# Fitting a minibinder to a nuclear transport factor 2 family protein

The surface our binder covers includes an exposed helix, the loop that follows it, and neighboring strands bearing both hydrophobic and polar side chains. It belongs to a nuclear transport factor 2 family protein from Roseobacteraceae.

The target sequence, possibly one domain of the protein: MCVRNCSWMYPYHFILTISTRGLHLGGNAHLKGIPMAESEKSQIIATVTDYLEGIRDGDSARIANAFYSSVNLNSVDRDGNLVLTPRSVLETLATSGTLPPNSSEITHIEINNDMALVKVTIDMPTLNYHDLLTLLRLNVGWKIVGKTYTTVMK

The starting minibinder, 88 residues long: EKEREEEDEERRERERERKRQILAGLKNVIKLAAAEIKKKDDDEDDVKKVLKKVVKALINMFYEMYGDVINYEDLEKVFEEFLEEEEE

The two are predicted to dock like this:
């Protein structure tokens, strides 16, 4: 008759208590964490959320935390030529006060071992951004290592 | 009606000020982006080519975001000012 007293609050309301019954352990002290696939997905979402909320709130530190340091943002100009924009320009845009109000949605997550693909839509008054984000699990955690994007005018 | 004309004039002035703020913001973003790009690459020709493309992309981005407030002529002037500042 064990009384579970480890109710740890997560920021997310739907995550209830440590699941002490979820794993076949005689004791209650050697808790297994979230299954690896769910843990990886939660970490990937946290990384992408740092990017999206960094953009929304103008928080360059959150953007820098989400990306690997030497990432380019890949796009096509009006002549059909590739443009490689350094990530630091995105941080500058976010803190400049020039981005319009925006909200965003993760529309797809695919995970294969140490790699992930995440699709995002960022909604602005005049256009939508559509991002394809590639992530890798590095020693320092999941990081965005590639962003390819396009815009669709409203 | 005189009151309505004053309100319309005040609204137009706010719109002009917003336009000025957006263009000033763009110029500032260009300046900061240029500084970052120059730090990463010692090859002067490569830096100029990358920077010019990035600045054009930033200008287009602002046109897409704010084309109902700023016009293409304003953006052309911003680009020309950038080129003059990079002149050696």

The binder's first two helices meet the target helix around V89, T92 and L93. The end of binder helix 2 reaches target P100, M124 and T126. Every structure and outcome here is computed by a prediction model, and none is measured. Each variant is made from, and compared with, the best design so far, which we call the template. Mutations always belong to the binder.

## Helix 2 and the target's loops

Problem: Would V29A+A57H+F62W+Y66N help or hurt the interaction?

Solution: Hurt, the prediction says. On helix 2, H57 gains hydrogen bonds to target S75 and Y149, but N66 loses the tyrosine's hydrogen bond to the target T98 backbone and its contact with P100. On helix 1, the smaller A29 trades target L93 for T92. The pose shifts, and the new bonds apparently fail to compensate.

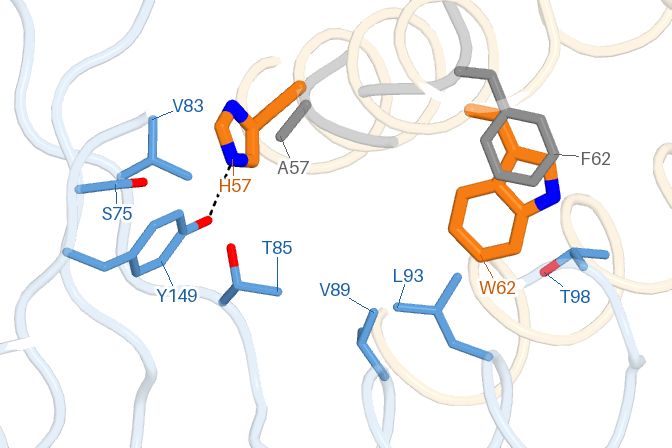
A57H and F62W near target S75, L93 and Y149, with old side chains gray, new ones orange and target residues blue. Dashes in these pictures mark polar contacts in a single prediction; the discussion ignores those that don't recur across predictions.

Problem: Briefly, what is the expected effect of V29L+L32Y+N60E+M65F?

Solution: It is expected to diminish binding. E60 forms a salt bridge with target R78, and F65 extends to target L127 and Y129. However, position 65 loses its backbone hydrogen bond to target T126, and E64 its bond to target T151. Those losses may outweigh the gains.

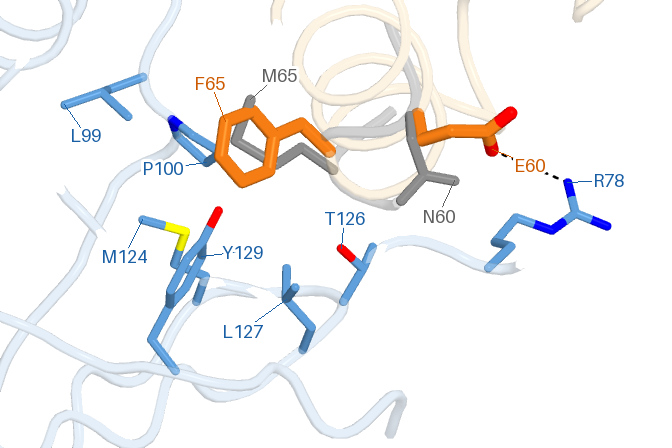
M65F and N60E with target R78, T126 and Y129.

Problem: Would F62Y+Y66L strengthen the binder's grip?

Solution: No, the predicted grip is far weaker, and the binder cannot be placed reliably. In the template, F62 rests against target L93 and T98, while Y66 bonds to the T98 backbone. Adding a hydroxyl to the first contact and removing one from the second could each be costly.

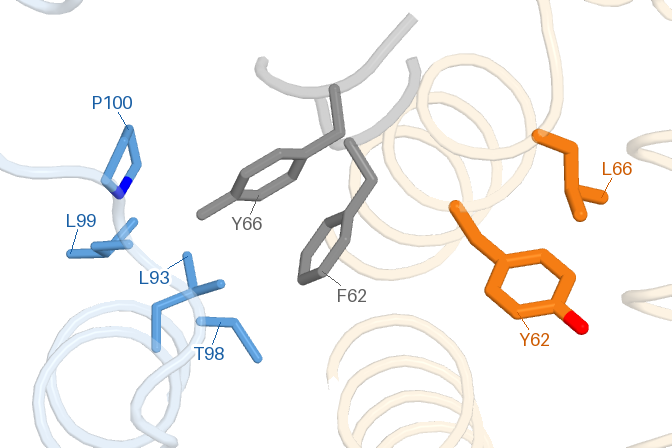
Y66L and F62Y laid onto the template's pose, beside target L93, T98 and P100.

Problem: How would N60L+E64M change the interaction?

Solution: It would greatly weaken it in the model, leaving no trustworthy pose. The template's N60 only grazes target R78, whereas E64 hydrogen-bonds to target T151 and touches L127 and M153. Methionine cannot replace that side-chain bond, a plausible cause.

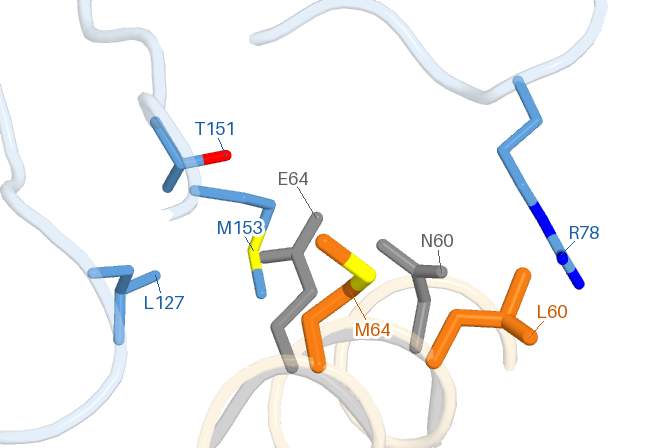
E64M and N60L laid onto the template's pose, near target R78, T151 and M153.

Problem: Would N28K+E36K+M65F+Y72V help or hurt?

Solution: Help, by prediction, and this becomes the template. F65 keeps methionine's contacts with target L99, P100 and M124 and adds L127 and Y129, this time preserving the backbone bond to T126. A broad ring seems to suit this hydrophobic patch. K28 reaches target S96, K36 only brushes target S88, and position 72 makes no steady contact before or after. We cannot credit any one mutation.

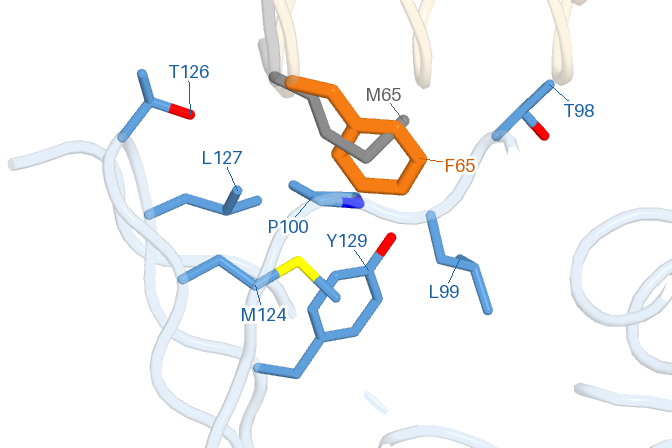
M65F among target L99, P100, M124, L127 and Y129.

Problem: What should we expect from A33L+L58M+E64R+F65M?

Solution: Expect diminished binding. L33 gains target V89 while M58 loses it, and both R64 and M65 give up target L127. Arginine still bonds to target T151, so keeping that bond is not enough; thinner hydrophobic packing may explain the decline.

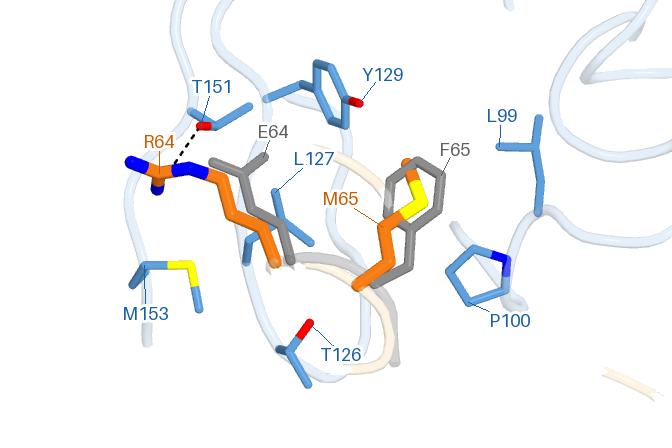
F65M and E64R with target L127, Y129 and T151.

Problem: Would D68P tighten the grip?

Solution: No, it loosens the modelled grip. This binder loop position, previously without steady contact, now touches target T126, but E64 loses its bond to target T151 and K28 leaves target S96. Proline's rigid backbone may disturb the adjoining end of helix 2.

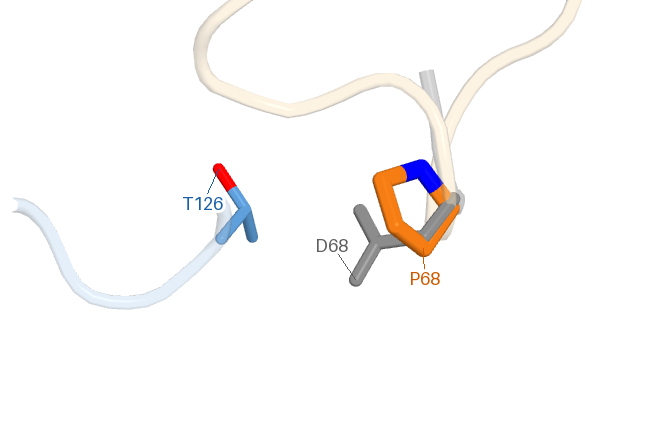
D68P beside target T126, with the old binder laid onto the new pose.

## The target's helix and neighboring strands

Problem: How would A33Q change the interaction?

Solution: It is predicted to strengthen it, and joins the template. Alanine makes no steady contact from this spot on helix 1. Glutamine lies against target V89 and hydrogen-bonds to S88, its backbone and T92. With only one mutation the credit is clear, and the likely reason is an amide long enough to reach these polar groups.

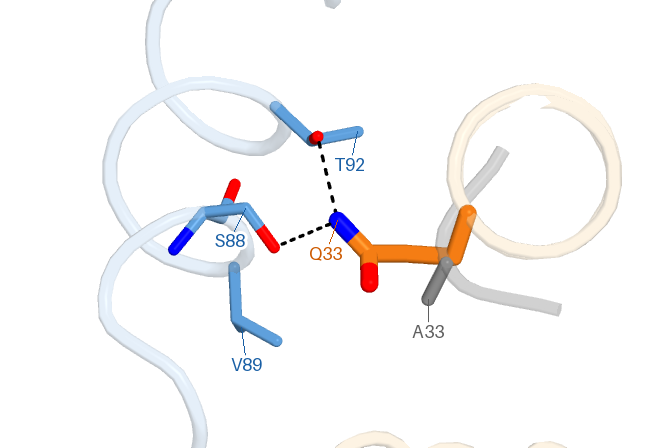
A33Q facing target S88, V89 and T92.

Problem: Does K28Y+K56Y+N60D+E64F help or hurt?

Solution: It hurts badly in the prediction. Positions 28, 56 and 60 keep much the same contacts. F64 retains the backbone bond to target T126 but loses L127 and the hydrogen bond to T151. Suspicion therefore falls on a ring that cannot partner threonine's hydroxyl.

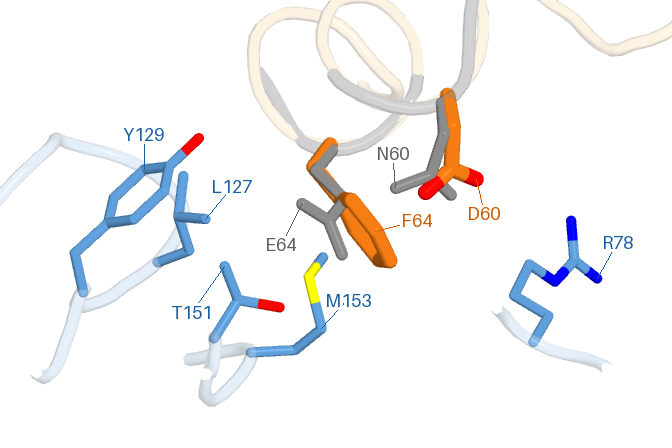
E64F and N60D with target R78, T151 and M153.

Problem: What is the expected effect of L32R+F65G?

Solution: Greatly diminished binding is expected, with no dependable pose. Glycine removes the ring that covers target L99, P100, M124 and Y129, and may destabilize helix 2. Arginine puts a charge where leucine meets target T92. Either could contribute.

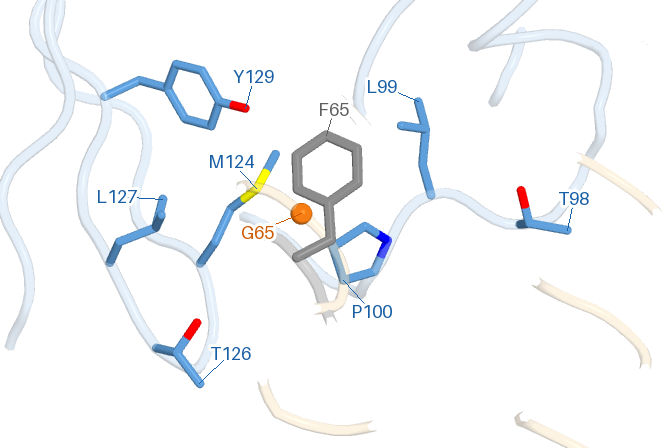
F65G with target L99, P100, M124 and Y129.

Problem: Would D8P+L26F strengthen the grip?

Solution: Yes, computed binding improves, and both mutations enter the template. Neither helix 1 position touches the target steadily, before or after. Elsewhere, V29 gains target T98 and Y66 gains target P100. The effect may be indirect, and the contacts do not tell us how it arises.

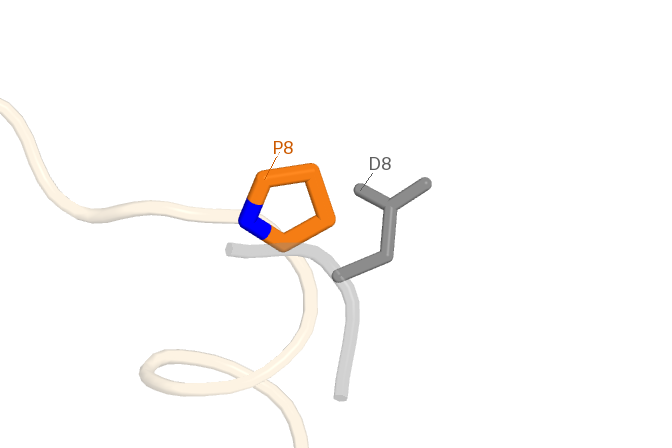
D8P, with no target residue close enough to draw.

Problem: How would F62R+F65Y alter the interaction?

Solution: It would sharply weaken it, the model says. R62 abandons phenylalanine's contacts with target L93 and T98, plausibly because a charge suits that surface poorly. Y65 stays on its hydrophobic patch but loses the backbone bond to target T126. The pose shifts, costing Q33 its bond to the target S88 backbone.

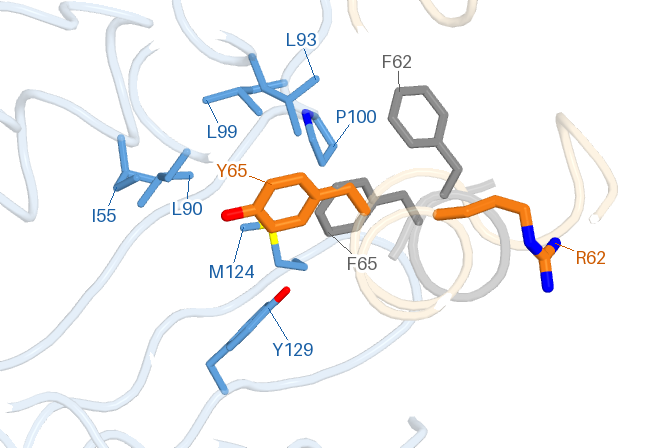
F65Y and F62R near target L90, L93, P100 and Y129.

Problem: Would K36R+V54I+A57L+E64I help or hurt?

Solution: Hurt, by a large predicted margin. R36 keeps target S88, I54 moves from target P86 to V89, and L57 settles against target T85. But I64 retains only target L127, and the backbone bonds from positions 64 and 65 to target T126 both vanish. Again, a nonpolar residue at 64 looks costly.

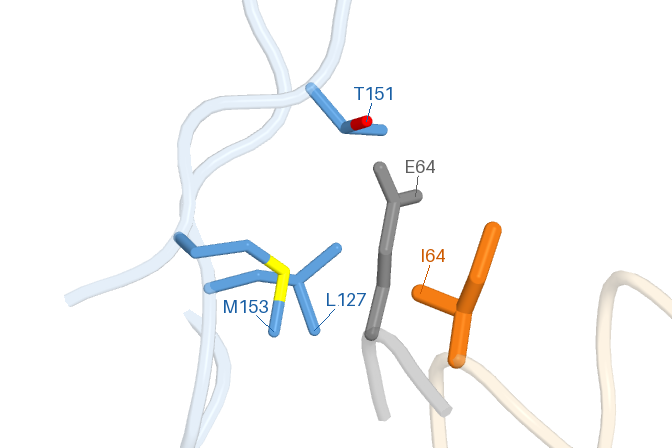
E64I with target L127, T151 and M153.

Problem: What effect do we expect from Q33E+K56L+E64T+F65L?

Solution: We expect weaker binding. E33 bonds to target T92 but no longer to S88, perhaps because it lacks glutamine's hydrogen-bond donor. L56 loses a glancing contact with target D77. The shorter T64 touches target T151 without bonding, and L65 keeps only target P100 and Y129.

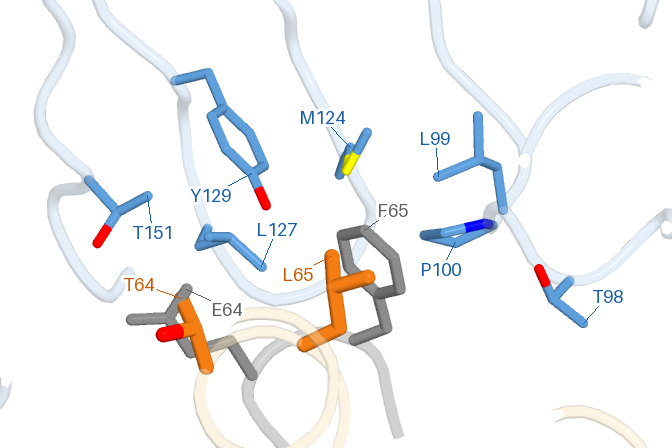
F65L and E64T with target P100, Y129 and T151.

## Around the edges of the interface

Problem: Would G25N give a firmer grip?

Solution: No, the predicted grip weakens. Glycine on helix 1 lies just within reach of target T98. Asparagine merely skims target S96, G97 and T98, while V29 loses its contact with that threonine. There may be little room for a side chain beside this loop.

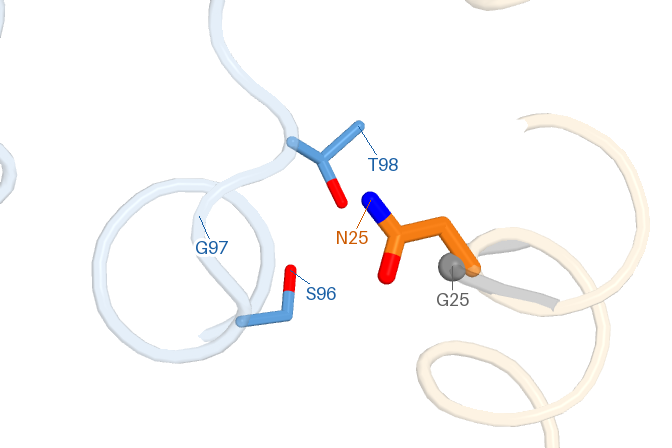
G25N beside target S96, G97 and T98.

Problem: How would L32Y+K56G change the interaction?

Solution: It would weaken it, as modelled. Y32 keeps target T92 and adds T95, but Q33 loses its packing against target T92, and V29 leaves target T98. The ring may crowd its neighbors, or glycine, which drops a faint contact with target D77, may loosen helix 2.

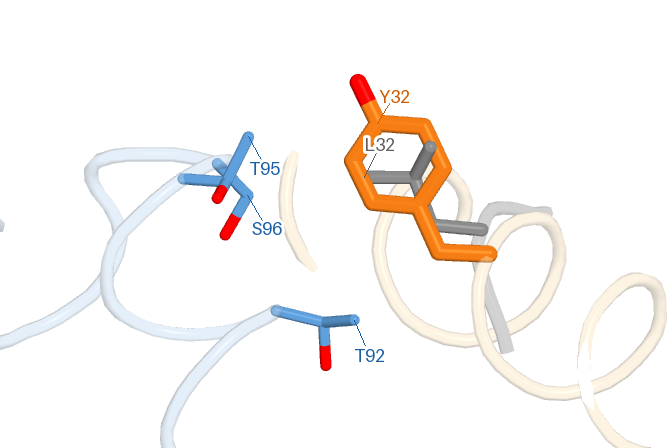
L32Y near target T92, T95 and S96.

Problem: Would K77E help or hurt?

Solution: Neither, really: predicted binding is about the same, and the template stays. This helix 3 position has no steady target contact with either charge, which probably explains the indifference.

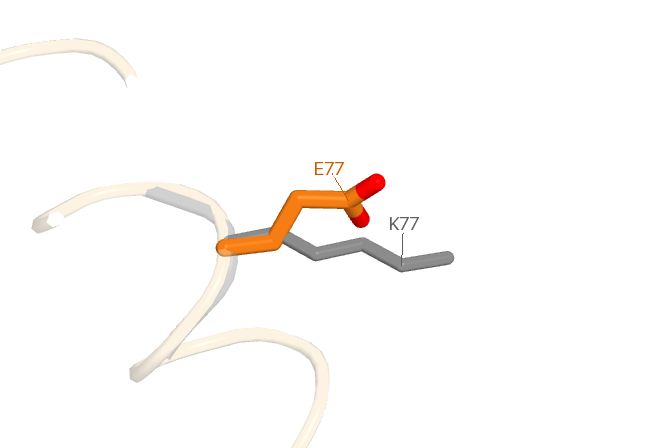
K77E, with no target residue near enough to show.

Problem: What is the expected effect of M61R?

Solution: It is expected to diminish binding. On helix 2, arginine exchanges methionine's contact with target V89 for a hydrogen bond to target Y149. Q33 also loses a bond to target S88, and V54 leaves target P86. The new bond may not repay placing a charge among hydrophobic residues.

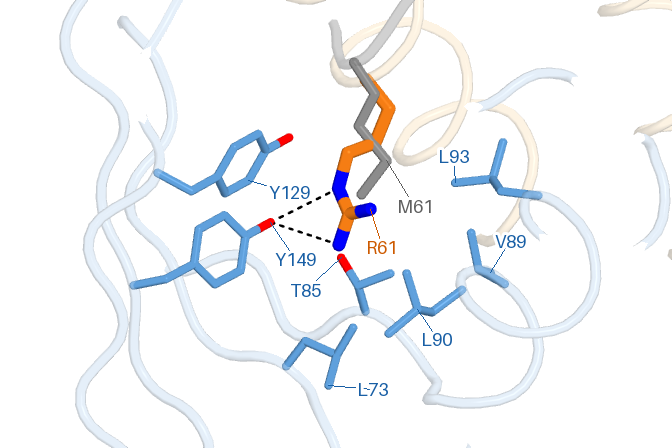
M61R among target V89, L93 and Y149.

## The whole interface

The best design carries D8P+L26F+N28K+A33Q+E36K+M65F+Y72V. It is predicted to bind far better than the start, with a confidently modelled interface.

Its sequence: EKEREEEPEERRERERERKRQILAGFKKVIKLQAAKIKKKDDDEDDVKKVLKKVVKALINMFYEFYGDVINVEDLEKVFEEFLEEEEE

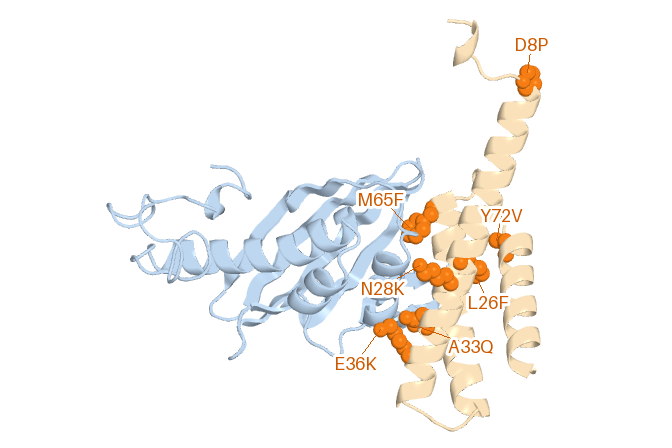
The final complex, with the target pale blue, the binder pale orange and side chains that differ from the start as orange spheres.

So what does this target want? On binder helix 1, the predictions favor glutamine at 33 to bond with target S88 and T92, modest hydrophobic side chains at 29 and 32, and glycine at 25.

On helix 2, they favor hydrophobic residues at 54, 58, 61 and 62 over target P86, V89 and L93. At its end, they favor glutamate at 64 for target T151, phenylalanine at 65 for the patch around target M124, and tyrosine at 66 for the target T98 backbone, with the backbone bonds to target T126 intact.

They disfavor arginine at 61 and proline at 68. Nonpolar residues at 64, arginine at 62 and glycine at 65 also look worth avoiding, though each appears only alongside other mutations. Across these predictions, a new contact seldom pays when established hydrogen bonds are lost with it.